Student: The target is an MmcQ/YjbR family DNA-binding protein from the Rhizobium/Agrobacterium group: MRTEDLEKWAMSLPGAVESAHFGKRDFRVGKRIFMSLPEAGRAVVKFTPDQQKLFLETEPGVCAAVPGGWGAKGWTSVYFADAEEDIIGHVMETAWRNVAPKGLLKPAHQAE

The starting nanobody is: EVQLVESGGGLVQAGGSLRLSCVASGITIDGMFMAWYRQPPGNERDWVATIGVVLILYADSVKGRFTVSRDNAKNTLYLQMNSLEPEDTATYYCWDRNRRIWGQGTLVTVSS

Structure prediction before any mutation:
Amino acid sequence: MRTEDLEKWAMSLPGAVESAHFGKRDFRVGKRIFMSLPEAGRAVVKFTPDQQKLFLETEPGVCAAVPGGWGAKGWTSVYFADAEEDIIGHVMETAWRNVAPKGLLKPAHQAE
Amino acid sequence: EVQLVESGGGLVQAGGSLRLSCVASGITIDGMFMAWYRQPPGNERDWVATIGVVLILYADSVKGRFTVSRDNAKNTLYLQMNSLEPEDTATYYCWDRNRRIWGQGTLVTVSS
């Protein structure tokens, strides 16, 4: 998966904006970061510990805990370059949902 | 018993359209990260489209021609395929990413 595709997908999420400081890029919703790009081919997201456990078990070639106490709190590296797109989409939406304002979490499938 | 069952495949001429369905039983697809994959004859399985709660993603090869959707009340995932090309010939599978469950597949053959 190319960095351009990752960026396009991140910006497609409701309320998403990109920020950059000295070439370190992040993506935010409601002023909170849901994904950062500290280096080429690696993104960082914050999962809950339970979400992180799931992704580490099911996607060990794509997801890895950030070293040390930050990893224990749910900060997770995502190696997207060689990952399948549906994995990265799932990772990104999960991280976005963790910080998105409640008004943006409207279900698309409200009953009629 | 948990199943995903695809249907709607068949033989179609180039430029034609088909709509695939994937009916889930024993599980709900509401809130799940669902995908379509396809396996061309003699080739590996390729990602086609993904639908999450808010995120919808397409492979570049089908973008603008295929539309993924879901009806939570019918517990059914759809793939609308328009402007079909011979290169779209494959067995099409639905995939529940959260539960890692594949359907049995439905064959689509596009003749020139």
């Amino acid at each position: 998966m190319r960095t351009e595709d990752l960026e396009k997908w991140a910006m497609s999420l409701p309320g998403a904006v990109e920020s950059a400081h000295f070439g370190k890029r992040d993506f935010r919703v409601g002023k909170r970061i849901f994904m950062s790009l500290p280096e080429a081919g690696r993104a960082v997201v914050k999962f809950t510990p339970d979400q992180q456990k799931l992704f580490l078990e099911t996607e060990p070639g794509v997801c890895a805990a950030v070293p040390g106490g930050w990893g224990a709190k749910g900060w997770t590296s995502v190696y997207f370059a060689d990952a399948e797109e549906d994995i990265i989409g799932h990772v990104m939406e999960t991280a976005w949902r963790n910080v998105a304002p409640k008004g943006l979490l409207k279900p698309a499938h409200q009953a009629e | 018993e948990v199943q995903l069952v695809e249907s709607g495949g068949g033989l179609v001429q180039a430029g034609g359209s088909l709509r695939l369905s994937c009916v889930a039983s024993g599980i709900t697809i509401d809130g799940m990260f669902m995908a379509w994959y396809r396996q061309p004859p003699g080739n590996e399985r390729d990602w086609v489209a993904t639908i999450g709660v808010v995120l919808i993603l397409y492979a570049d090869s089908v973008k603008g021609r295929f539309t993924v959707s879901r009806d939570n009340a019918k517990n059914t995932l759809y793939l609308q395929m328009n402007s079909l090309e011979p290169e779209d010939t494959a067995t099409y599978y639905c995939w529940d990413r959260n539960r890692r469950i594949w359907g049995q597949g439905t064959l689509v053959t596009v003749s020139s």

Tutor: Every structure and binding effect discussed here is predicted by computation, not measured.

Student: Numbering each chain sequentially, what does the first round's R100→V do in the binder's CDR3?

Tutor: Predicted affinity decreases. The mutation trades a long, positive side chain for a small hydrophobic one, but neither version has a reliable placement on the target, so contacts cannot explain the drop.

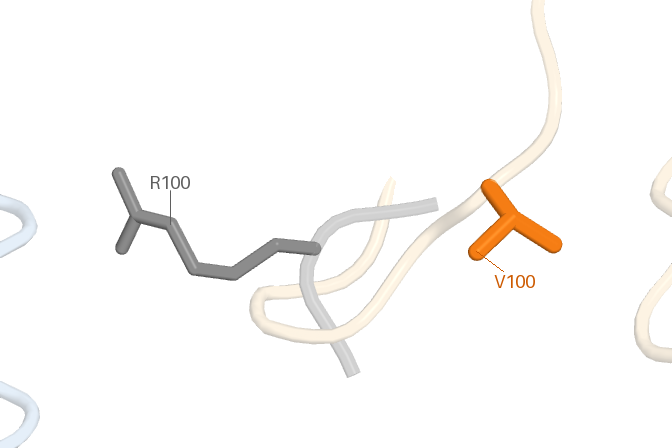
R100→V, overlaid, with no target residue near enough to draw; close-ups show the old side chain in gray, the new in orange and target residues in blue. In every panel, a dashed line is a polar contact in that particular model; some don't hold up in repeat predictions, and the text doesn't count them.

Student: What about L57→E in CDR2?

Tutor: The modelled interaction gets weaker. A negative charge replaces a hydrophobic side chain, and the binding arrangement remains uncertain.

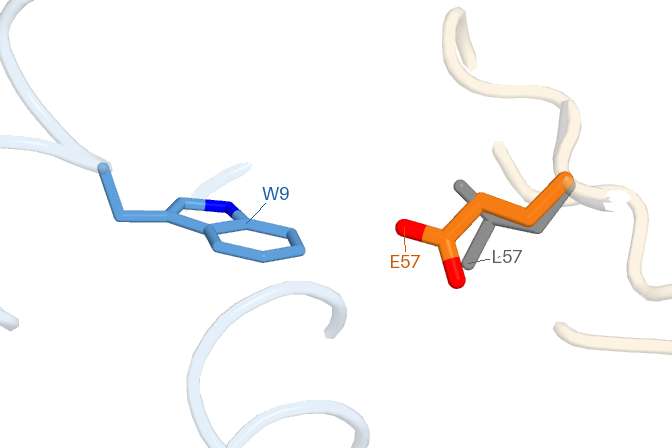
L57→E, overlaid, with target W9.

Student: And L55→G, in the same loop?

Tutor: That is expected to hurt. Glycine removes the side chain and loosens the backbone, though without a dependable pose I cannot name a lost contact.

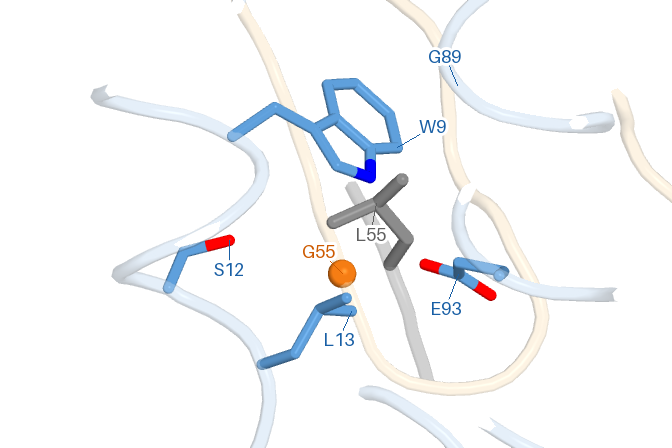
L55→G with target W9, L13, G89 and E93.

Student: How does A35→R fare in CDR1?

Tutor: Predicted affinity falls. Adding bulk and positive charge here still yields no settled interface.

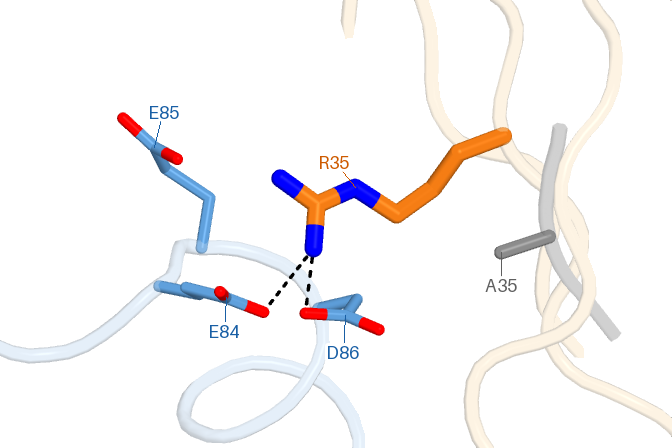
A35→R with target E84, E85 and D86.

Student: Back in CDR2, what happens with G52→D?

Tutor: It weakens the modelled interaction. Aspartate adds charge and restricts a flexible position, but the pose is too uncertain to say which matters.

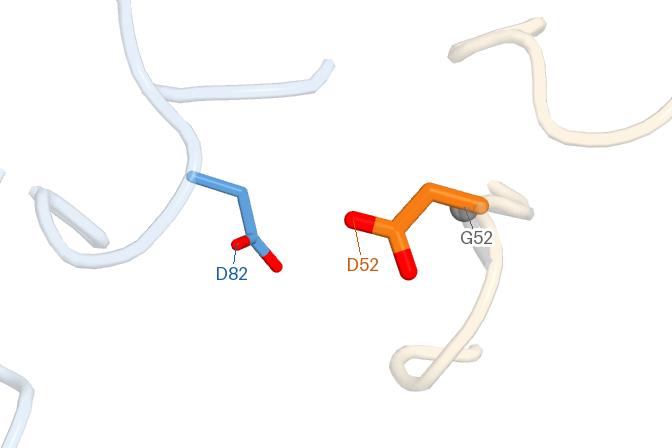
G52→D, overlaid, with target D82.

Student: And the neutral counterpart, G52→N?

Tutor: This is also expected to hurt, again without a trustworthy pose. Charge alone therefore seems unlikely to explain both results.

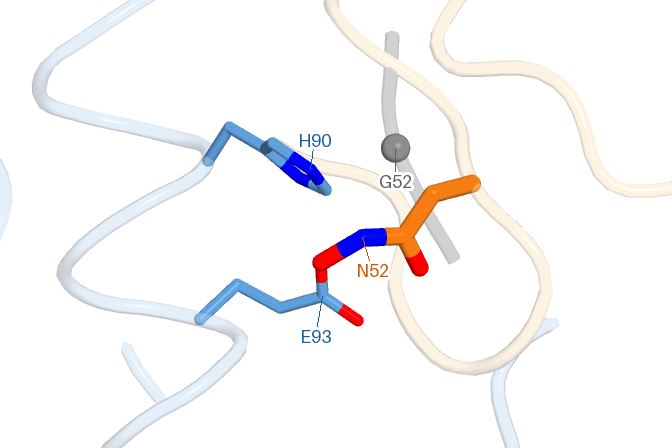
G52→N with target H90 and E93.

Student: What about F33→N + G52→F?

Tutor: Predicted affinity decreases. CDR1 loses an aromatic ring while CDR2 gains one, the placement stays unresolved, and the two effects cannot be separated. The starting sequence remains the working design.

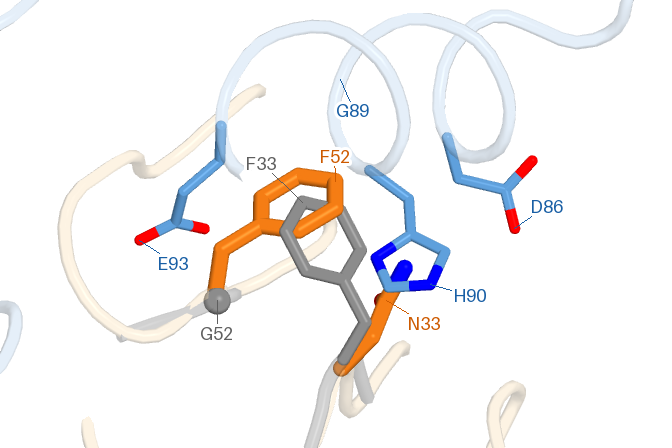
F33→N + G52→F with target D86, G89, H90 and E93.

Student: What does W95→R do in CDR3?

Tutor: The modelled interaction gets stronger. The binder had no clear placement with tryptophan, and now it has one, with R95 forming a salt bridge to target E84. That residue begins an acidic stretch, E84 to D86, so a positive side chain plausibly helps anchor the binder. This becomes the working design.

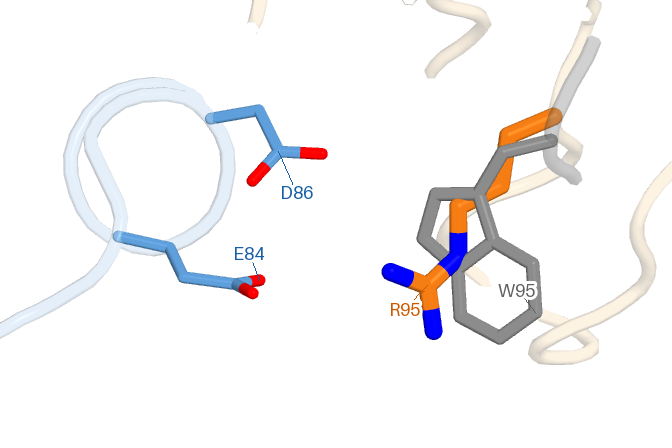
W95→R with target E84 and D86.

Student: From there, what about F33→Y?

Tutor: Predicted affinity decreases sharply. In the working design, binder F33 lies against G89, H90 and E93 on a target helix, and with tyrosine the pose becomes unreliable. Glycine leaves room for a ring to approach a helix closely, and the fit may be too snug for an extra hydroxyl.

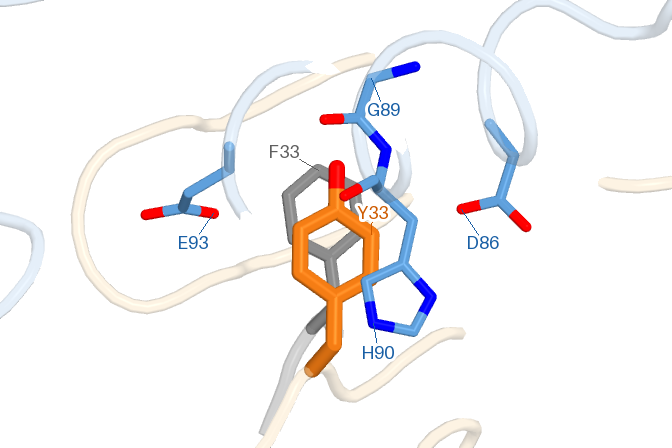
F33→Y with target D86, G89, H90 and E93.

Student: How about L57→K?

Tutor: It is expected to hurt badly. Binder L57 rests against target W9, whereas the lysine variant has no convincing placement. A charged side chain is probably a poor substitute for leucine's nonpolar contact with that ring.

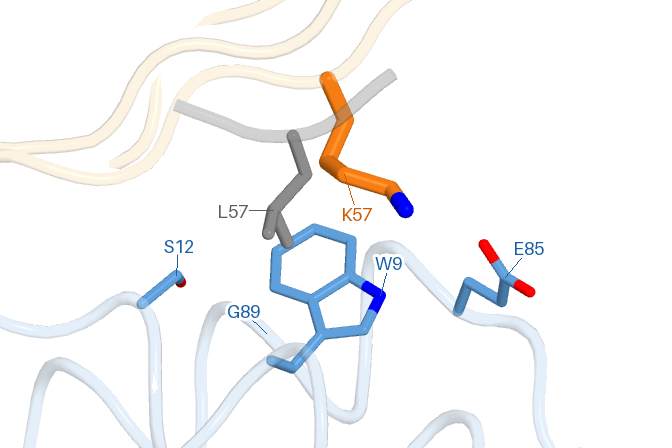
L57→K with target W9, S12, E85 and G89.

Student: And F33→V?

Tutor: The modelled interaction gets much weaker, and the defined pose is lost. Valine is hydrophobic but probably too short to cover target G89, H90 and E93. Taken with the tyrosine result, this suggests a need for phenylalanine's particular size and shape.

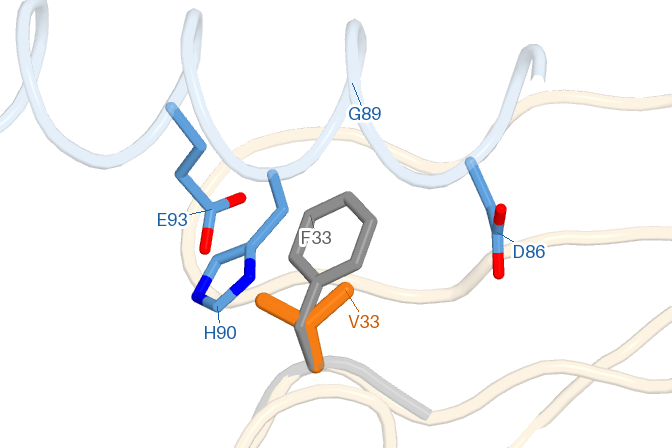
F33→V, superimposed on the earlier pose, with target D86, G89, H90 and E93.

Student: What does L57→P do?

Tutor: Predicted affinity drops steeply, and the binder no longer settles in place. Proline may reach target W9 poorly or distort CDR2. Glutamate, lysine and proline all fall short of leucine here, consistent with a preference for an extended nonpolar side chain.

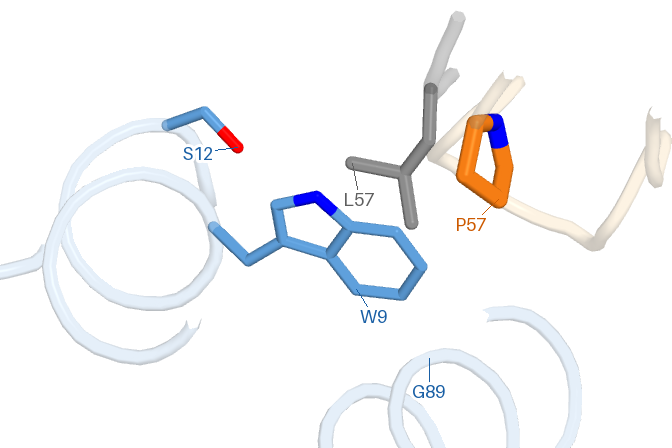
L57→P with target W9, S12 and G89.

Student: What about F33→V + L55→R?

Tutor: The pair is expected to hurt greatly. Binder L55 touches target L13, G89 and E93, and its backbone hydrogen-bonds to E93. With the pose now uncertain, neither those contacts nor F33's can be counted on. F33→V causes a large drop alone, so arginine's share is unknown.

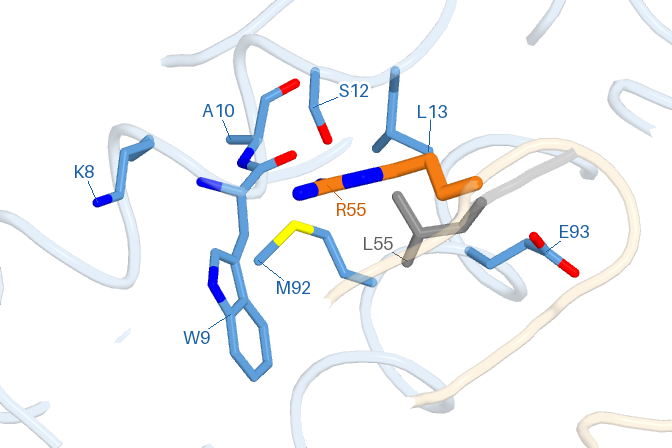
F33→V + L55→R, superimposed on the earlier pose, with target W9, L13, M92 and E93.

Student: And V53→L in CDR2?

Tutor: Predicted affinity increases greatly. Valine already touches target R97 and makes backbone hydrogen bonds to E93 and A108. Leucine keeps all that and also reaches L105, K106 and P107 in the target's C-terminal loop, so its extra length probably fills space that valine leaves open.

Other contacts shift too. Binder G31 gains a backbone hydrogen bond to target R97, binder T50 hydrogen-bonds to D86, and binder W47 trades target W9 for D86. Binder Y37 loses contact with D86, and binder R100 loses its hydrogen bond to the backbone of target T58. V53→L joins the working design.

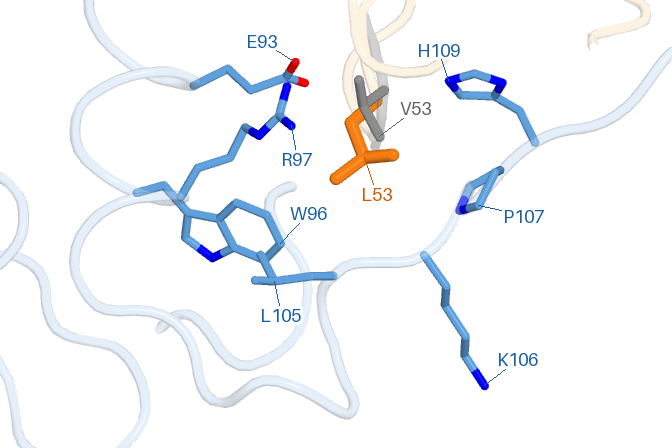
V53→L with target E93, R97, L105, K106 and P107.

Student: What does R100→V do in this background?

Tutor: This time it is expected to help, and it is carried forward. Both side chains lie against target T58, and with arginine's hydrogen bond already gone, a compact valine may be enough. The contacts do not really explain the gain, since the only new one brings binder D60 near the like-charged target E85. The contrast with the first round suggests that this mutation's value depends on the surrounding interface.

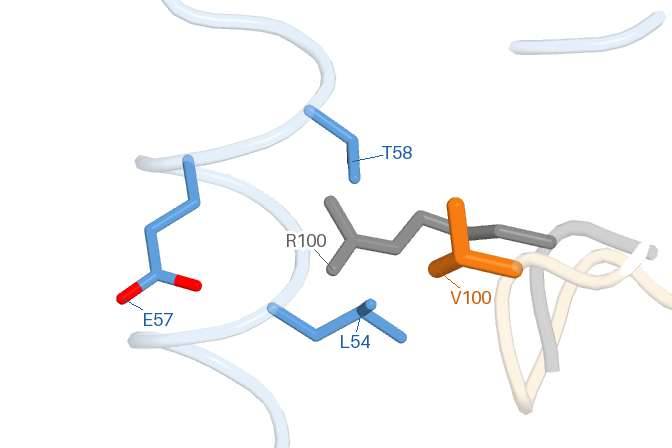
R100→V with target L54, E57 and T58.

Student: And T50→S + R99→N?

Tutor: The modelled interaction gets stronger, so both are kept. In CDR2, serine preserves threonine's hydrogen bond to target D86 with one methyl group fewer. Position 99 in CDR3 has no lasting target contact before or after.

Elsewhere, binder Y37 gains a hydrogen bond to target E84 and nestles against E84 and D86. Binder D60 is no longer close to target E85, and binder R97 stops packing against D86. A better fit along the acidic stretch may explain the gain, but neither mutation can be credited alone.

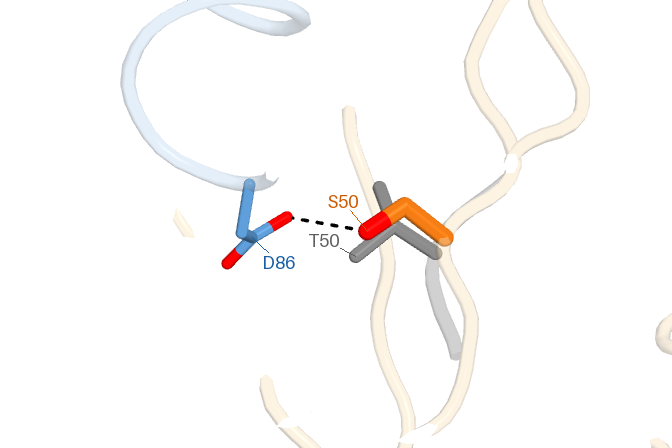
Position 50 of T50→S + R99→N, with target D86.

Student: Which design comes out best overall?

Tutor: The one carrying T50→S + V53→L + W95→R + R99→N + R100→V. Its predicted affinity is far above the start's, and its interface is confidently modelled: EVQLVESGGGLVQAGGSLRLSCVASGITIDGMFMAWYRQPPGNERDWVASIGLVLILYADSVKGRFTVSRDNAKNTLYLQMNSLEPEDTATYYCRDRNNVIWGQGTLVTVSS

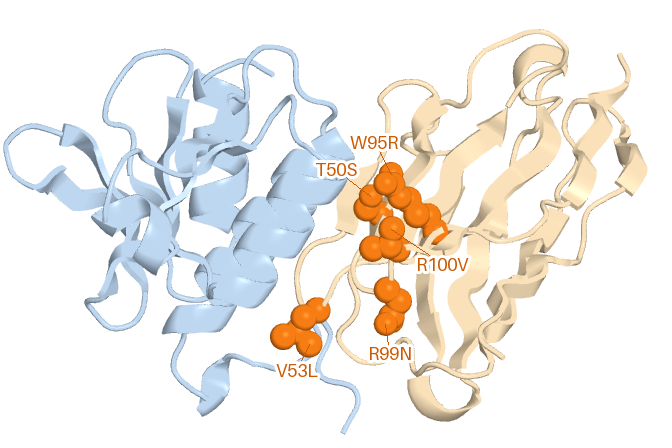
The final complex, with the target pale blue, the binder pale orange and side chains that differ from the start as orange spheres.

Student: So what does this target want from a binder?

Tutor: The predictions favor positive and hydrogen-bonding side chains facing its acidic residues. Binder R95 and R97 both end up in salt bridges with target E59 and D86. The hydroxyls of binder Y37 and S50 also engage D86, while binder W47 covers target E84 to D86, and binder R97 and N98 hydrogen-bond to target H90.

Beside that, they favor closely fitted nonpolar side chains. Binder F33 lies over target G89, H90 and E93, binder L53 reaches the C-terminal loop, and binder V100 meets target T58. Binder V54, L55 and L57 cover target W9, L13, P14 and W96, while the backbone of binder positions 53 to 55 hydrogen-bonds to target E93.

They argue against tyrosine or valine at binder position 33, and against charge or proline at 57. More tentatively, since those rounds lack a reliable pose, they favor keeping binder A35 and G52 small and leaving L55 its side chain.